# Tuning a nanobody against a PTS sugar transporter subunit

The target was a protein annotated as PTS sugar transporter subunit IIC from a Hydrogenedentes bacterium, possibly just one domain of it. The site combined helical surfaces, neighbouring loops and a little strand.

Target sequence: MLLGEILHRAVIKTDLEASTKDAAIAELVDSLIEAKDLTPNLRKPVLHALNARERSMSTGMEMGIALPHGTSPDITNLVGALGISTAGIEWQCLDDQPANLIMLLVLPRHEFQVHVRTLAGISHLLNEETFRTALINAPDADTILKLIRKEETGSIFDGFRKRFK

Starting nanobody (VHH): EVQLVESGGGLVQAGESLRLSCAASGSFSRIFYAGWYRQPPGKQREGVAAIIGFSIIVYAESVKGRFAISKANAKNTVYLQMNSLRPEDTAVYYCKVIISSPTYWGQGTQVTVSS

Modelled complex:
Amino acid sequence: MLLGEILHRAVIKTDLEASTKDAAIAELVDSLIEAKDLTPNLRKPVLHALNARERSMSTGMEMGIALPHGTSPDITNLVGALGISTAGIEWQCLDDQPANLIMLLVLPRHEFQVHVRTLAGISHLLNEETFRTALINAPDADTILKLIRKEETGSIFDGFRKRFK
Amino acid sequence: EVQLVESGGGLVQAGESLRLSCAASGSFSRIFYAGWYRQPPGKQREGVAAIIGFSIIVYAESVKGRFAISKANAKNTVYLQMNSLRPEDTAVYYCKVIISSPTYWGQGTQVTVSS
């Protein structure tokens, strides 16, 4: 599943209000609920799963990226929310830099290959510095969506995803 | 050029634990993907656990809560801790690594779990 298929305007926060990891995770989950991608009764178990996963090993990568994720048995479709923090949020990232771009994912119970292909595709997409910088500096959610969808229609990206069948 | 060496397989009783290792040797900057796969007798190879981009972990449903993937950056080694083993975990276990371009597979290590 492509990131441009997961995201839509209502789940993109171009200026996160949160200044801590826990608050950012909650803000992004609440955006999913507001957008009706999650039902309100899933707030507590989804937050529990995300926070438990985060405590086992931080999802802070390098170059200002964090990818908080967890699974829920009560959803059938993968949902996600994207948040940008210009000031950055402490996420125990591998390079000791704060996270500026937080991509939150809630995954259904699915086959291993589906999860690997989706998550590897997203990680690869966000690993490119020029693209990442364009997302962080985008003026609105529509621009972010255009950038993501343009990047994902490239033949290079499609060839990369096939290595994770 | 990168070579992968799996180790830690063997024969154990149901309920016991094993830790598999995948040591990557050679000159490389960073592992983007490391995964464990298994091929049970008479079946196709299936995914077990993966680390993506250093921080994303995926498990097959059948092993969640029992298996844990980890890595030691200083040793360029990926681990699979397998707890509460069951006979259906019997398989040849393979390591898969992607560093930018080439994908590397190890030779496999046999794990047999008796009832």

Numbering runs sequentially along each chain, without an antibody scheme. All structures and binding effects here, however plausible, were computed rather than measured. Each mutant was compared with the parent sequence, meaning the best design up to that point.

## 1. Y59F

Predicted binding for the Y59F mutant came out level with the parent sequence, which was kept. Both tyrosine and phenylalanine at this CDR2 position only grazed target F112, so the hydroxyl apparently contributed little.

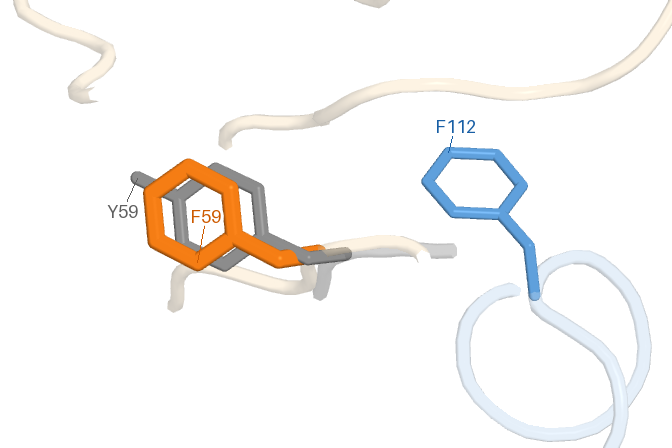
Y59F beside target F112, with the old side chain gray, the new one orange and target residues blue. Dashes in these pictures mark polar contacts in a single prediction; the description keeps to bonds found in a majority of the models.

## 2. R30K and S55T

With R30K and S55T, the binder likely ranked alongside the parent sequence, and neither replacement was retained. In CDR1, lysine preserved arginine's salt bridge to target E62. In CDR2, threonine kept serine's backbone hydrogen bond to target R53 and its contact with T59, while also reaching target M61 and L94. That extra packing brought the pair no evident benefit.

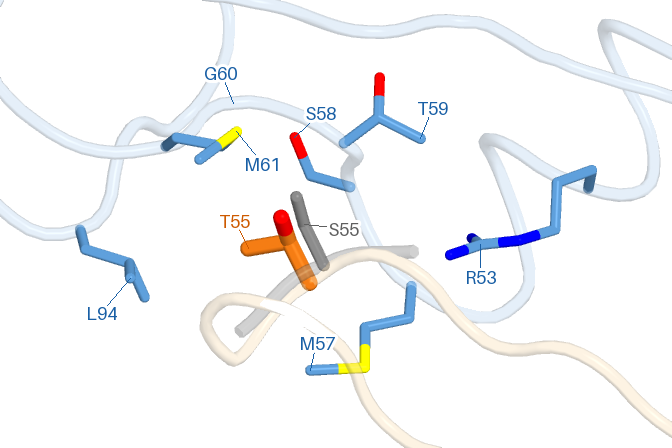
S55T with target R53 and the M57 to M61 loop, plus L94.

## 3. F32D

Predicted binding strength for F32D seemed level with the parent sequence, so F32 stayed. This CDR1 ring had rested against target A120, S123, H124 and F160, whereas aspartate met only F160. The binder also lost its salt bridge to target E62, hydrogen bond to R53 and contact with H115. The contacts did not explain why these losses were tolerated.

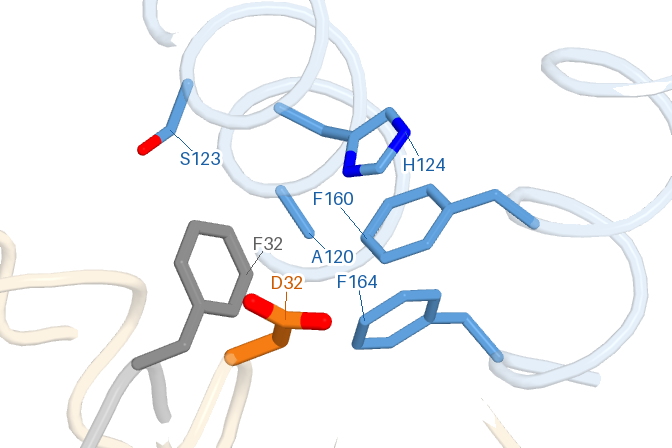
F32D near target A120, S123, H124, F160 and F164.

## 4. F54G

For F54G, the prediction was a gain, and this mutant became the parent sequence. The CDR2 phenylalanine had leaned on target L94, while glycine merely brushed L94 and M57. Its neighbours gained: binder S55 picked up L94 and a hydrogen bond to the target G60 backbone, and binder I56 reached target T59. Some contacts with target R109, H115 and R163 disappeared. Glycine's small size and flexibility may have let CDR2 settle more closely against the target loop.

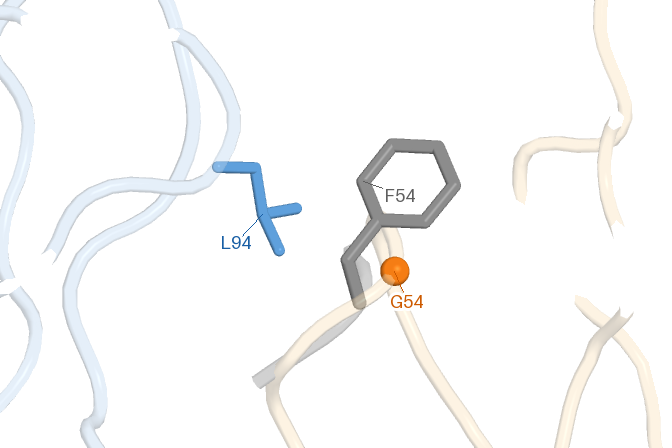
F54G beside target L94.

## 5. V58R and T103S

With V58R and T103S, the binder was predicted to rank far below the parent sequence, and both were dropped. V58 in CDR2 had nestled against target F112 and V116, while T103 in CDR3 hardly met target R163. The mutant had no reliable docked arrangement. A long, charged arginine on a hydrophobic patch was the likelier culprit, though it was not tested alone.

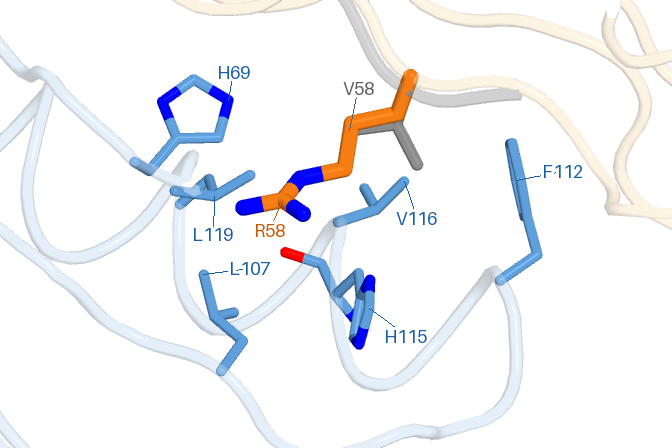
V58R laid onto the earlier design's pose, near target F112, H115, V116 and L119.

## 6. S55D and S100D

Modelled binding for the S55D and S100D mutant seemed weaker than for the parent sequence, which stood. Binder D55 kept the backbone bond to target R53 and touched M57, T59, M61 and L94, but lost serine's bond to G60. In CDR3, D100 kept the backbone bond to target R163 without adding a salt bridge. Placing a charge among largely nonpolar neighbours at 55 may have been costly, but the two effects could not be separated.

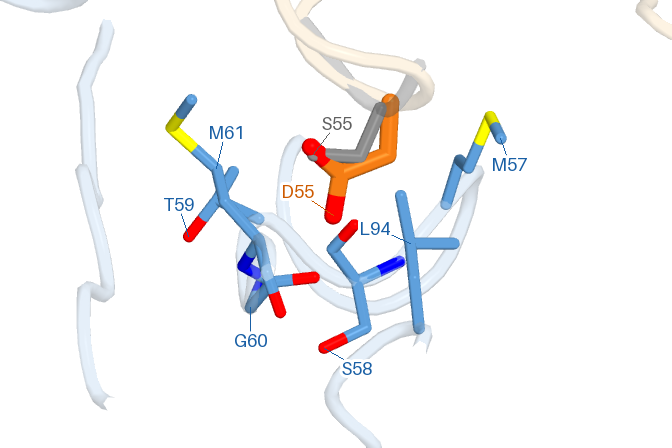
S55D against the target M57 to M61 loop and L94.

## 7. Y33W

The predicted result for Y33W was a large loss, so tyrosine remained. This CDR1 residue had lain against target V116 and F164, and with tryptophan no dependable complex emerged. The larger ring system may not have fitted that space.

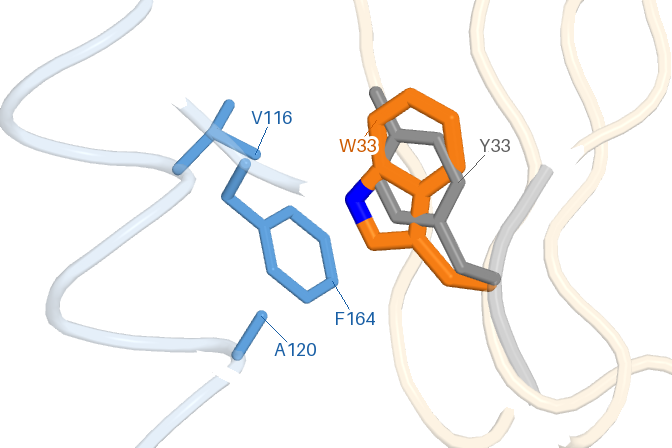
Y33W near target V116, A120 and F164.

## 8. S55W

With S55W, the binder likely ranked below the parent sequence, and the replacement was discarded. Tryptophan touched target T59 and M61 but gave up serine's hydrogen bonds to R53 and G60 and its L94 contact. Binder A50 and I56 also lost contacts, although binder E61 gained one with target H110. The bulk probably disturbed how CDR2 sat.

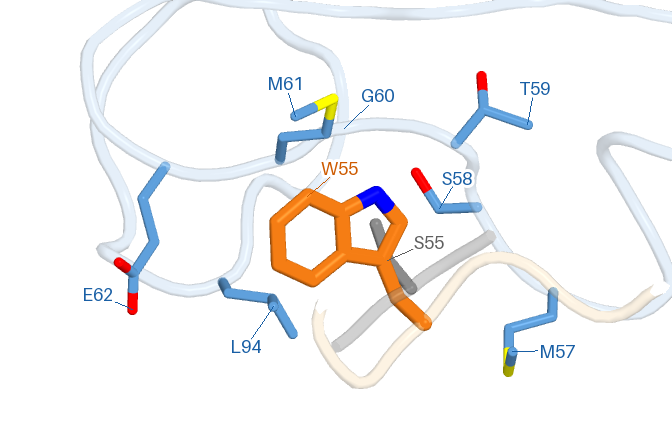
S55W beside the target M57 to E62 loop and L94.

## 9. I52Y and S55T

Predicted binding for I52Y with S55T was far weaker than for the parent sequence, and neither was carried forward. I52 in CDR2 had fitted against target L119 and A120, with binder S55 anchored at the target loop, but the mutant could not be placed with confidence. Since S55T had been tolerated in an earlier pairing, crowding by tyrosine was the more plausible cause.

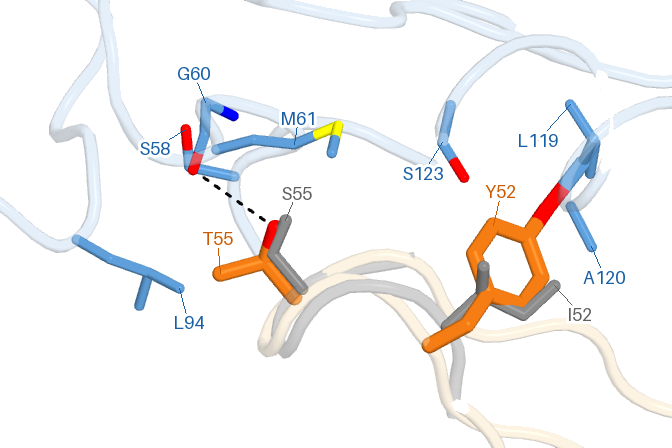
S55T and I52Y near target G60, M61, L94, L119, A120 and S123.

## 10. K96Y

Modelling K96Y gave a gain, making this mutant the parent sequence. At this CDR3 position, tyrosine preserved lysine's hydrogen bond to the target R163 backbone and added packing against K165. Binder F32, Y37 and T103 also gained contacts with target F164, K165 and R163, respectively. A neutral ring with a hydroxyl plausibly suited this positively charged tail better than another positive charge.

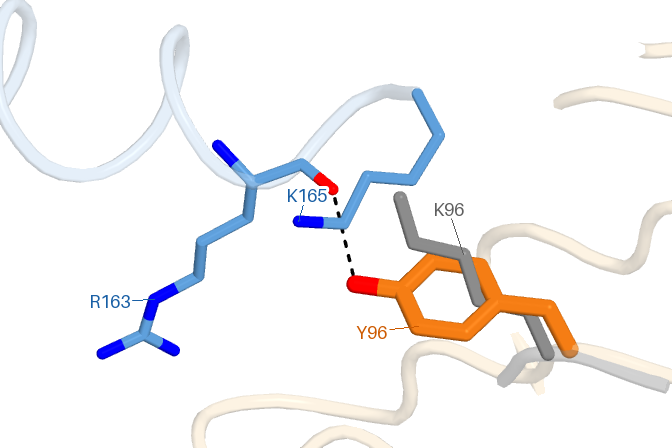
K96Y beside target R163 and K165.

## 11. I98V and T103D

With I98V and T103D, the binder was expected to rank above the parent sequence, and both CDR3 replacements were kept. The shorter valine held on to target F164 but let go of R163. Aspartate maintained threonine's packing on R163 and added a salt bridge to it. Charge pairing was an attractive explanation, although neither replacement was tested alone.

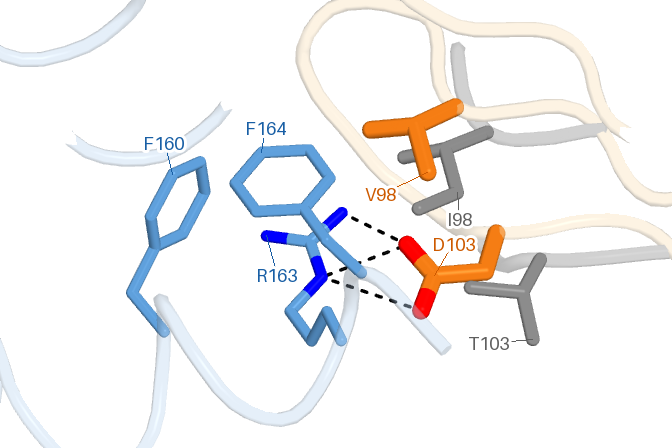
I98V and T103D near target F160, R163 and F164.

## 12. Y96F and D103P

Predicted binding for Y96F with D103P seemed weaker than for the parent sequence, so both were rejected. Neither new residue kept a consistent contact with the target. The hydrogen bond and salt bridge to target R163 vanished, as did packing on K165 by binder Y96, Y37 and W105. New contacts with target F160 and V116 apparently did not make up for losing the hydroxyl and carboxylate together.

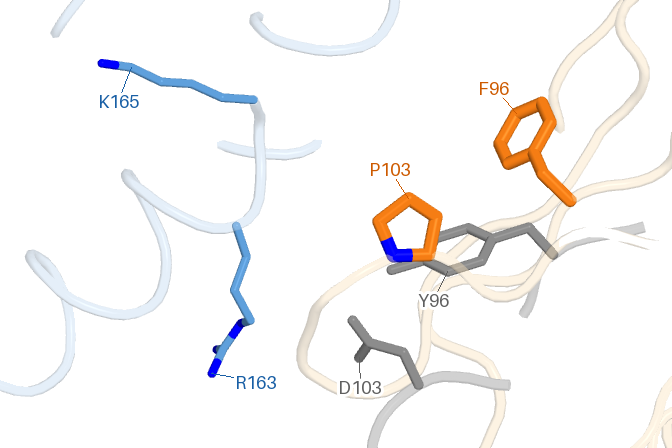
Y96F and D103P beside target R163 and K165.

## 13. S55Y

For S55Y, the computed outcome was a loss, and serine stayed. Tyrosine retained the backbone bond to target R53 and added packing on L94, but binder I56 lost target T59. As with tryptophan, a large ring seemed to unsettle its neighbour.

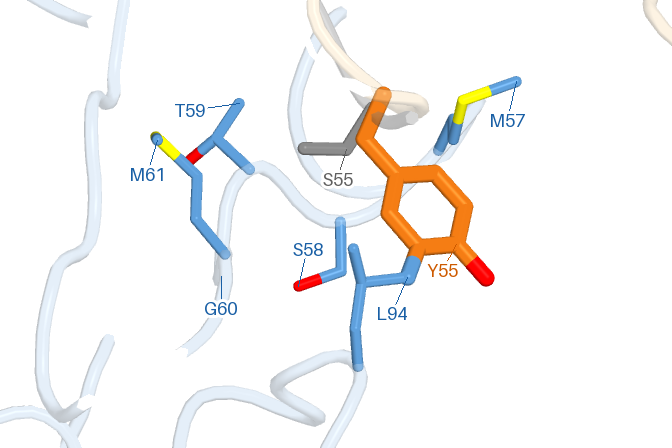
S55Y against the target M57 to M61 loop and L94.

## 14. A50V and V58F

With A50V and V58F, the binder likely ranked far below the parent sequence, which was retained. Both CDR2 residues touched more of the target: V50 added V116 to its F112 contact, and F58 reached beyond F112 and V116 to H69, H115 and L119. However, framework Y37 lost target F112 and K165, and binder F32 traded target F164 for F160. The pair may have overfilled a snug patch and shifted the nanobody.

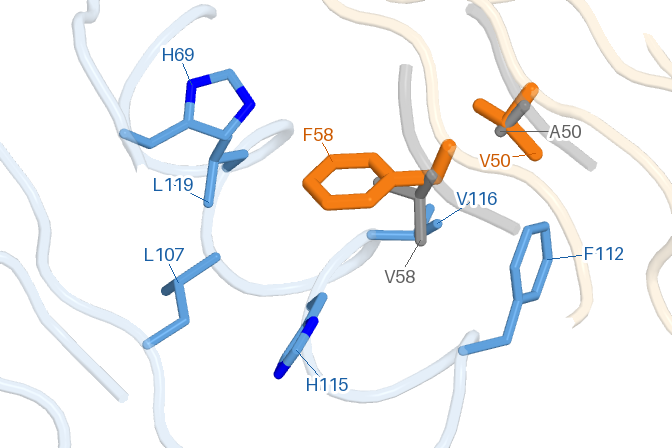
V58F and A50V near target H69, F112, H115, V116 and L119.

## 15. I57T and P102G

Modelled binding for I57T with P102G seemed stronger, and this mutant became the parent sequence. In CDR2, isoleucine had packed against target M57, whereas threonine only skimmed R53, M57 and H69. In CDR3, proline had scarcely met target R163, but glycine formed a backbone hydrogen bond to it. Glycine offers flexibility and an amide hydrogen that proline lacks, which may have helped, though its effect was not isolated.

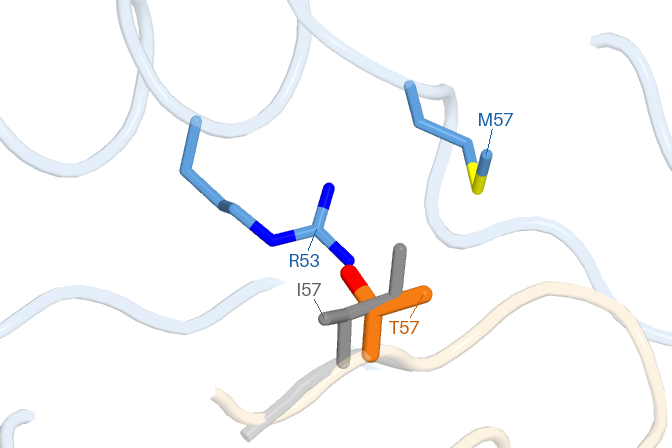
I57T beside target R53 and M57.

## 16. I52L and G53I

The prediction for I52L with G53I was a loss, and neither CDR2 replacement was adopted. Leucine kept isoleucine's contacts with target L119 and A120. Binder G53 had lightly touched target M61 and L94, while I53 met H124 and N127 instead. Binder F32 lost target S123 and F164, and binder S55 lost its bond to target G60, suggesting that the added bulk displaced neighbouring residues.

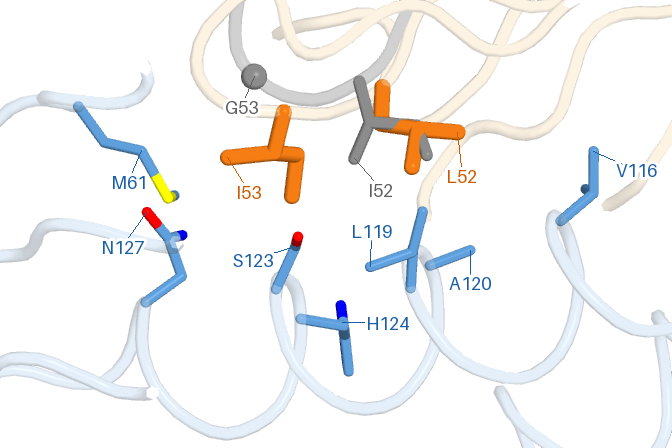
I52L and G53I near target M61, L119, A120, H124 and N127.

## 17. T57A

With T57A, the binder likely ranked alongside the parent sequence, so threonine was kept. Alanine still grazed target R53 and M57 but no longer H69, and binder I99 gained a backbone hydrogen bond to target R163. Threonine's hydroxyl therefore seemed dispensable.

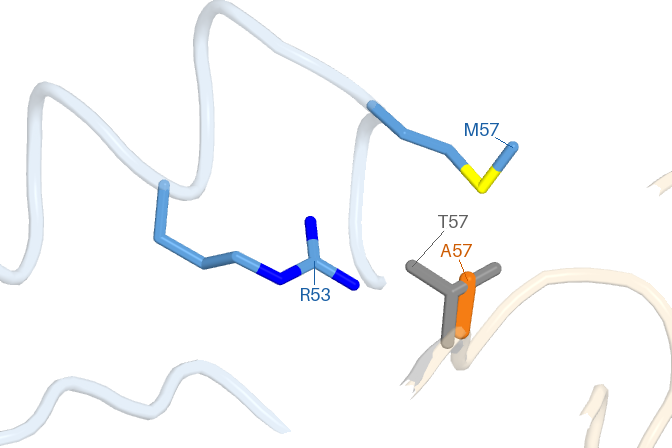
T57A beside target R53 and M57.

## The resulting design

The best design was mutant 15, carrying F54G, I57T, K96Y, I98V, P102G and T103D. It was predicted to bind far better than the starting nanobody, with a confidently modelled interface.

Final sequence: EVQLVESGGGLVQAGESLRLSCAASGSFSRIFYAGWYRQPPGKQREGVAAIIGGSITVYAESVKGRFAISKANAKNTVYLQMNSLRPEDTAVYYCYVVISSGDYWGQGTQVTVSS

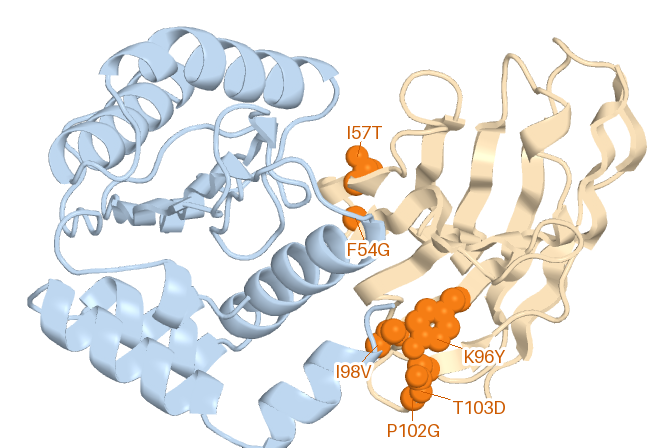
The whole final complex, with the target pale blue, the binder pale orange and side chains that differ from the start as orange spheres.

## What this target wanted from a binder

On the target's helical patch of F112, V116, L119 and A120, the predictions favored a close hydrophobic fit from binder Y33, Y37, A50, I52 and V58. Every mutant that enlarged position 33, 50, 52 or 58 fared far worse, even when contacts increased, although most carried a second replacement.

At the target loop around G60, they favored a compact CDR2: glycine at binder positions 53 and 54, a small polar residue at 55, and I56 providing hydrophobic packing. Large rings at 55 were disfavored, as was aspartate there in its one pairing. Binder position 57 accepted either threonine or alanine, and arginine or lysine at 30 could pair with target E62.

At the target's R163 to K165 tail, the predictions favored binder Y96 for hydrogen bonding and packing, V98 against F164, a flexible G102, and an acidic D103 facing R163. Only Y96 among these was supported by a single replacement. The changes to avoid were stripping CDR3 of its polar anchors and adding bulk where the fit was already close.